# Antibody Fv substitutions against a Micrococcaceae histidine kinase/HSP90-like ATPase domain

The target is a histidine kinase/HSP90-like ATPase domain-containing protein from Micrococcaceae.

Target sequence: MSSQFGLRAAAVPESLELIHELLEEVWVGEPGIEPMDRIRFETALIEVASNIIEHSQPASTDPVRFVLAVECEPERLYAEFTDNARPAGIDLGAAELPDDMSGSGRGLALAKVALDQFSYAKEDKGNRWTLLCRRKSAATATR

Starting Fv, numbered sequentially along each chain: VH: QVQLVQSGAEVKKPGASVKVSCKAFGYTFTSYDIHWVRQAPGQGLEWVGWIDPEDGETNYAQKFQGRVTMTRDTSISTAYMELSRLRSDDTAVYYCAREDKTMLAFDIWGQGTMVTVSS VL: DIQMTQSPSSVSASVGDRVTIACRASESRVSILNWYQQRPGKAPQLLIYARSKLQSGVPSRFSGSGSGTDFTLTINSLQPEDFATYYCQQITFHSSTFGGGTKLEIK

Every structure and outcome here is a model's prediction, not an experimental result.

## Heavy-chain Thr102Arg

Compared with the starting design, the Thr102Arg mutant is predicted to bind far better. Threonine at this CDR-H3 position only grazes target Gly6 and Leu7. Arginine reaches further, lying against target Leu22 and forming a salt bridge with Glu25, so length and positive charge probably both contribute. This mutant becomes the template, the design on which further substitutions are made.

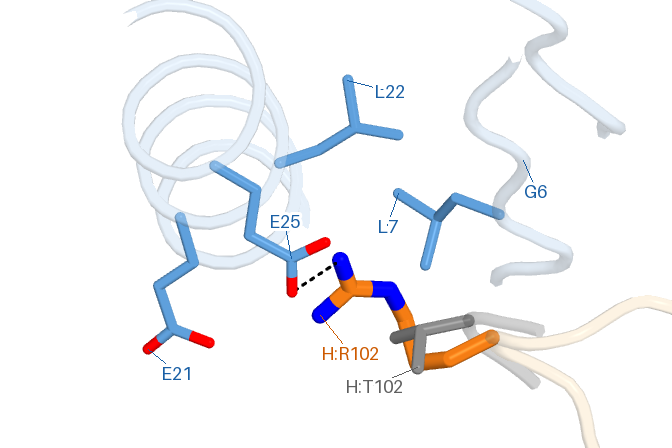
Heavy-chain Thr102Arg, with the old side chain gray, the new one orange, and target Gly6, Leu7, Glu21, Leu22 and Glu25 blue. Dashes in these pictures mark polar contacts in a single prediction; only those that persist from model to model count as bonds in the text.

## Heavy-chain Leu104Asp

The calculations indicate that Leu104Asp strongly disfavors complex formation. In the template, this CDR-H3 leucine rests on the target strand at Gly6, Leu7 and Arg8. The mutant cannot be placed reliably, so its contacts are unknown. The likely cost is burying a carboxylate where a hydrophobic side chain fits, even with an arginine nearby. Leucine stays.

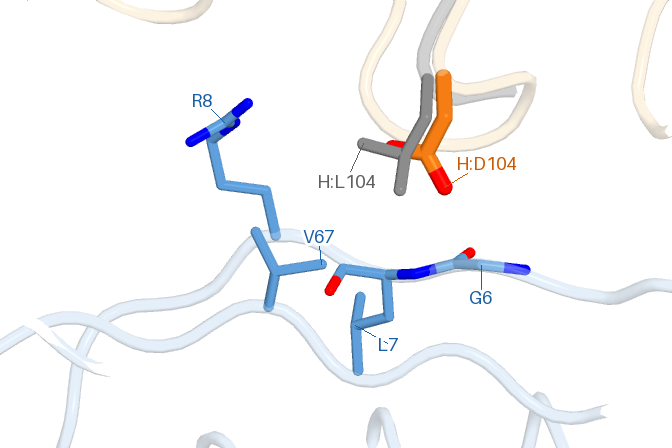
Heavy-chain Leu104Asp laid onto the template's pose, beside target Gly6, Leu7, Arg8 and Val67.

## Heavy-chain Leu104Tyr

With the template as the baseline, Leu104Tyr sharply lowers predicted affinity. Again, no trustworthy binding arrangement emerges. Tyrosine offers plenty of nonpolar surface, but its rigid ring and hydroxyl may not fit the space leucine fills against the target strand. Together with the aspartate result, this suggests that both size and polarity matter, and leucine is kept.

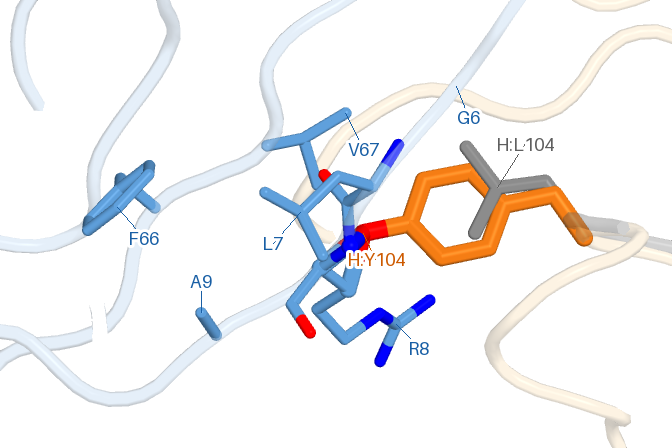
Heavy-chain Leu104Tyr with target Gly6 through Ala9, Phe66 and Val67.

## Heavy-chain Asp52Gly, Glu99Arg and Arg102Asp

Applied to the template, Asp52Gly, Glu99Arg and Arg102Asp are expected to disfavor binding severely. Each replaces a salt-bridging residue: heavy-chain Asp52 in CDR-H2 pairs with target Arg65, while Glu99 and Arg102 in CDR-H3 pair with target Arg8 and Glu25, respectively. The mutant gives no dependable structure. Deleting one charge and reversing the others plausibly spoils the electrostatic match, though the blame cannot be apportioned. The template stands.

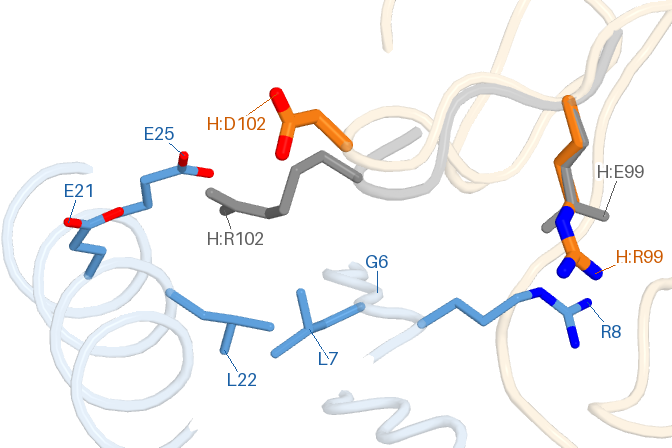
Heavy-chain Arg102Asp and Glu99Arg laid onto the template's pose, near target Arg8, Glu21, Leu22 and Glu25.

## Heavy-chain Asp55Arg and Lys101Gln, light-chain Thr92Trp

The mutant carrying Asp55Arg, Lys101Gln and Thr92Trp is predicted to bind about as well as the template. Heavy-chain position 55 loses its salt bridge to target Arg65 but stays against Pro63. Heavy-chain Gln101 keeps the backbone hydrogen bond to target Arg8 without lysine's packing, while light-chain Trp92 loses threonine's backbone bond to that residue. New contacts elsewhere, including a salt bridge from heavy-chain Arg102 to target Glu21, may compensate. These substitutions are not kept.

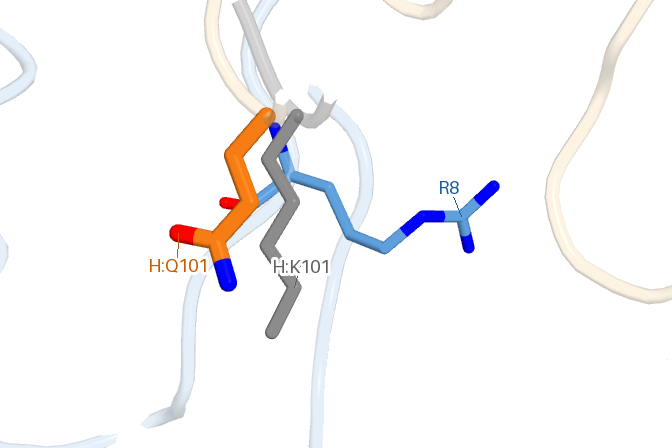
Heavy-chain Lys101Gln beside target Arg8.

## Light-chain Val30Arg

In the calculations, Val30Arg is roughly neutral toward complex formation. This CDR-L1 valine sits against target Ala69, Tyr78 and Glu80. Arginine retains the Tyr78 contact and pairs with target Glu71 and Glu73, but also approaches Arg76. That repulsion and the lost packing may cancel the new salt bridges. Valine stays.

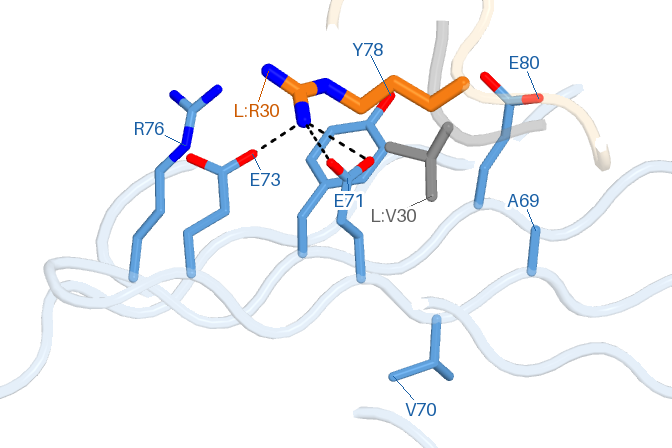
Light-chain Val30Arg among target Ala69, Glu71, Glu73, Arg76, Tyr78 and Glu80.

## Heavy-chain Glu57Asp, light-chain Arg29Lys and His94Gln

Relative to the template, Glu57Asp, Arg29Lys and His94Gln together lower predicted affinity. Heavy-chain Asp57 still pairs with target Arg65 but loses a hydrogen bond to Asn84. Light-chain Lys29 holds target Glu123 but releases Glu80, and light-chain Gln94 only brushes target Asn84 and Lys125, where histidine packs. The backbone bond from light-chain Thr92 to target Arg8 also disappears. Small losses from conservative substitutions seem to add up, and the set is dropped.

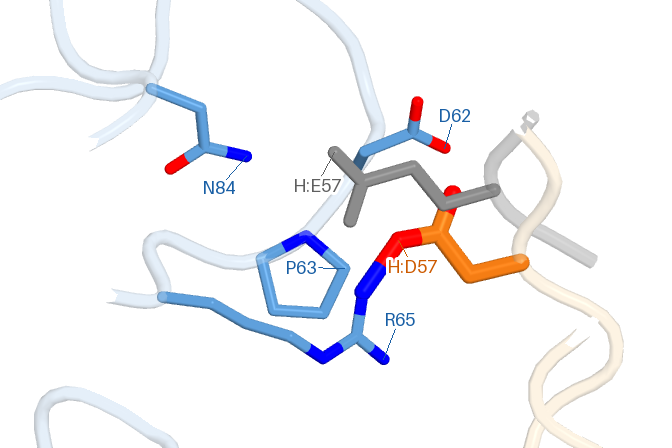
Heavy-chain Glu57Asp with target Asp62, Pro63, Arg65 and Asn84.

## Light-chain Ser31Gly

On the template, Ser31Gly is predicted to favor binding. Both residues hydrogen-bond to target Gln4 through the CDR-L1 backbone, so the direct contacts do not explain the gain. Elsewhere, light-chain Val30 picks up target Glu71 and light-chain His94 leaves target Asn84. Glycine may let the loop adopt a less strained conformation. This mutant becomes the template.

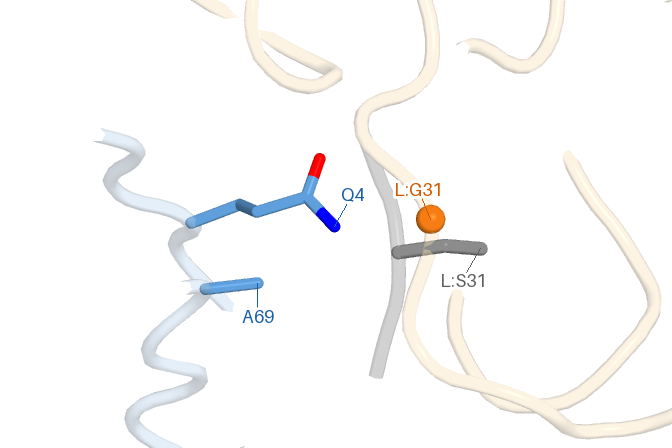
Light-chain Ser31Gly near target Gln4 and Ala69.

## Light-chain Gly31Ala

Set against the new template, the Gly31Ala mutant has weaker modelled binding. The backbone bond to target Gln4 survives, but light-chain Val30 loses target Glu71 and heavy-chain Asp52 no longer packs against target Arg65. Since serine and alanine both trail glycine, even a small side chain may hinder this loop. Glycine is retained.

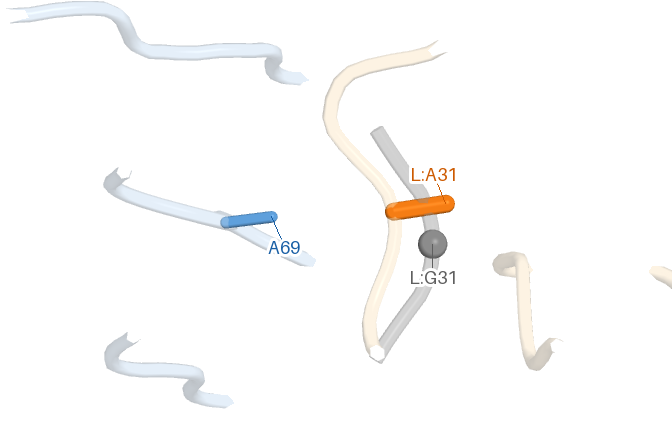
Light-chain Gly31Ala near target Ala69.

## Light-chain Lys53Tyr

The calculations show Lys53Tyr strongly disfavoring complex formation. This CDR-L2 lysine hydrogen-bonds to the backbone of target Gln4 and lies along Phe5. With tyrosine, the model finds no convincing placement. A stiff ring presumably cannot reproduce the fit of lysine's flexible stem and terminal amine, so lysine stays.

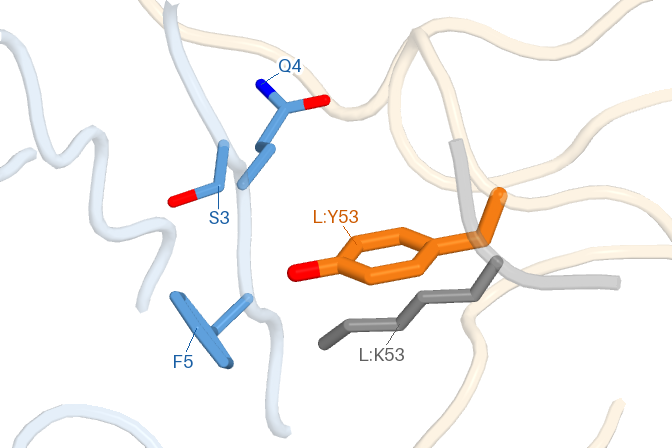
Light-chain Lys53Tyr with target Ser3, Gln4 and Phe5.

## Heavy-chain Arg102Asn

Taking the template as the baseline, Arg102Asn greatly lowers computed affinity. In this template, the arginine pairs with Glu21 on a target helix. Asparagine merely skims target Gly6 and Leu7, like the original threonine, and heavy-chain Asp33 loses its salt bridge to target Arg8. A short, neutral residue apparently cannot engage the helix's acidic surface. Arginine remains.

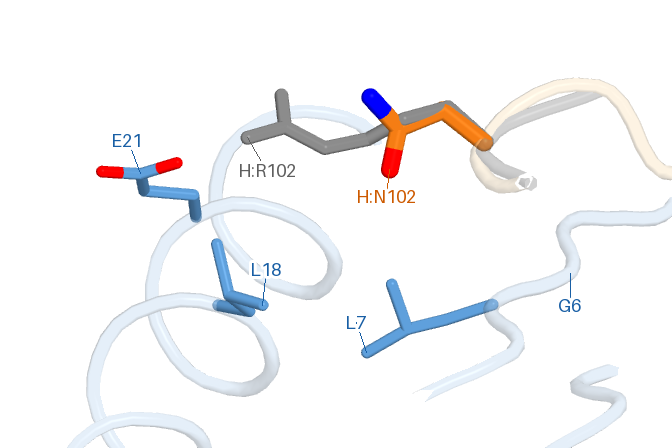
Heavy-chain Arg102Asn with target Gly6, Leu7, Leu18 and Glu21.

## Heavy-chain Asp33Leu and Lys101Pro, light-chain Phe93Leu

Applied together to the template, Asp33Leu, Lys101Pro and Phe93Leu are predicted to favor binding. Heavy-chain Leu33 in CDR-H1 trades salt bridges with target Arg8 and Arg65 for packing against Arg8. Heavy-chain Pro101 preserves the packing and backbone bond to target Arg8, removes a positive charge near Arg65, and may stiffen CDR-H3. Light-chain Leu93 in CDR-L3 touches the same residues as phenylalanine. No substitution is tested alone, so none can claim the gain, and all three enter the template.

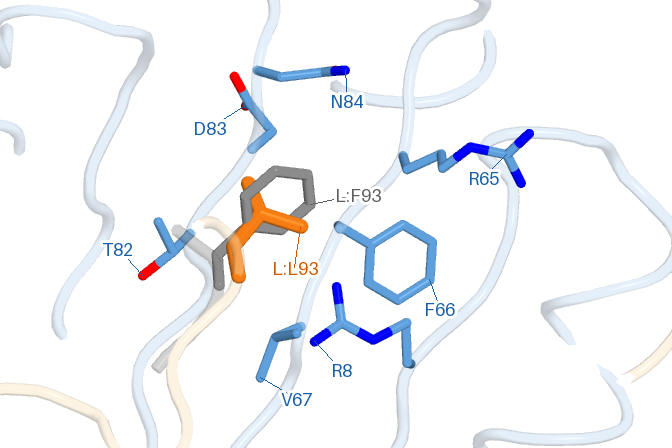
Light-chain Phe93Leu among target Arg8, Arg65 through Val67, and Thr82 through Asn84.

## Light-chain Ile91Thr, Leu93Ile and His94Asp

The mutant combining Ile91Thr, Leu93Ile and His94Asp is predicted to bind worse than the template. Light-chain position 91 hardly meets target Arg8 either way. Light-chain Ile93, branched closer to the backbone than leucine, loses target Arg65 and Asn84. Light-chain Asp94 gives up histidine's packing and hydrogen bond to target Lys125 and makes no lasting contact, despite its complementary charge. Either loss could contribute, and the template is unchanged.

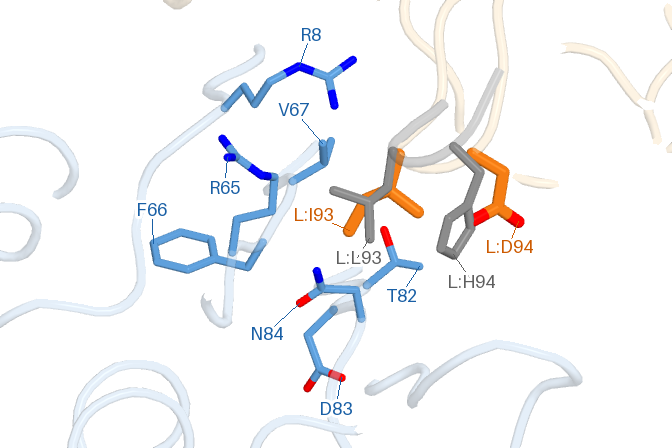
Light-chain Leu93Ile and His94Asp with target Arg8, Arg65 through Val67, and Thr82 through Asn84.

## Heavy-chain Glu57Arg and Arg102Asn, light-chain His94Trp

The calculations indicate that Glu57Arg, Arg102Asn and His94Trp jointly disfavor complex formation. Heavy-chain Arg57 turns a repulsion with target Asp62 into a salt bridge but forfeits the pairing with Arg65. Light-chain Trp94 rests on target Thr82 and Lys125 without histidine's hydrogen bond. Heavy-chain Asn102 again loses target Glu21, making it a likely contributor given its result alone, while the other effects remain unresolved. None is carried forward.

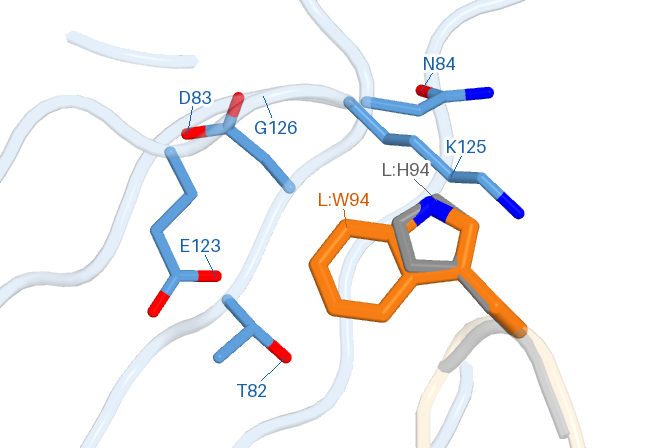
Light-chain His94Trp near target Thr82, Asn84, Glu123 and Lys125.

## Heavy-chain Arg102Met

Against the template, Arg102Met lowers predicted affinity. Methionine settles onto target Leu7 instead of pairing with Glu21, and light-chain Leu93 loses contact with target Thr82. A long, nonpolar side chain finds some packing here but seemingly cannot replace the positive charge. Arginine stays.

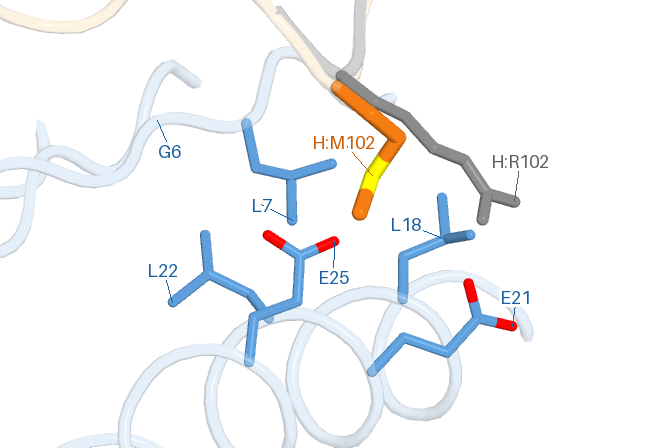
Heavy-chain Arg102Met with target Leu7, Leu18, Glu21, Leu22 and Glu25.

## What this target wants from a binder

The best design carries heavy-chain Asp33Leu, Lys101Pro and Thr102Arg with light-chain Ser31Gly and Phe93Leu. Its interface is confidently modelled, and it is predicted to bind far better than the start.

Final Fv: VH: QVQLVQSGAEVKKPGASVKVSCKAFGYTFTSYLIHWVRQAPGQGLEWVGWIDPEDGETNYAQKFQGRVTMTRDTSISTAYMELSRLRSDDTAVYYCAREDPRMLAFDIWGQGTMVTVSS VL: DIQMTQSPSSVSASVGDRVTIACRASESRVGILNWYQQRPGKAPQLLIYARSKLQSGVPSRFSGSGSGTDFTLTINSLQPEDFATYYCQQITLHSSTFGGGTKLEIK

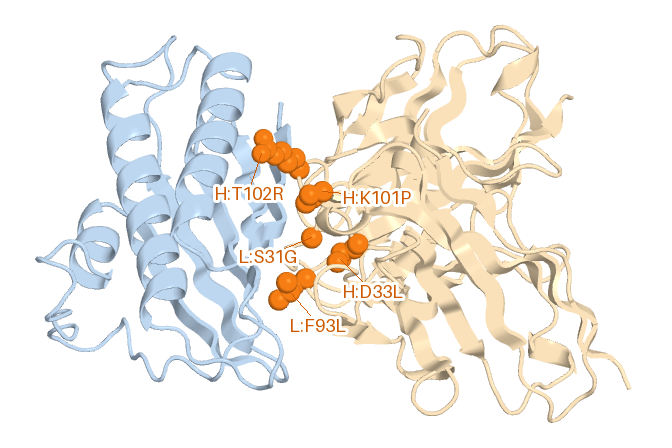
The whole final complex, with the target pale blue, the Fv pale orange, and side chains that differ from the start as orange spheres.

The predictions favor a binder that grips the target strand from Gln4 to Arg8. Light-chain residues 31 and 33 bond through their backbones to target Gln4, while heavy-chain 101 and light-chain 92 and 93 do so to target Arg8. Along this strand, the preferred residues are leucine at heavy-chain 104, lysine at light-chain 53 and glycine at light-chain 31. Nearby, light-chain Leu93 covers the patch around target Val67 and Thr82, and light-chain His94 holds target Lys125. Light-chain Leu93 and heavy-chain Leu33 and Pro101 are supported only as a group.

The models also favor locally matched charges. The clearest case is a long, positive side chain at heavy-chain 102, reaching target Glu21 or Glu25. Acidic heavy-chain residues face target Arg8 from position 99 and target Arg65 from positions 52, 55 and 57, although none is tested alone.

The predictions argue against acidic or bulky aromatic residues at heavy-chain 104, neutral residues at heavy-chain 102, tyrosine at light-chain 53 and even small side chains at light-chain 31. They give little reason to add a salt bridge that sacrifices packing or brings like charges together.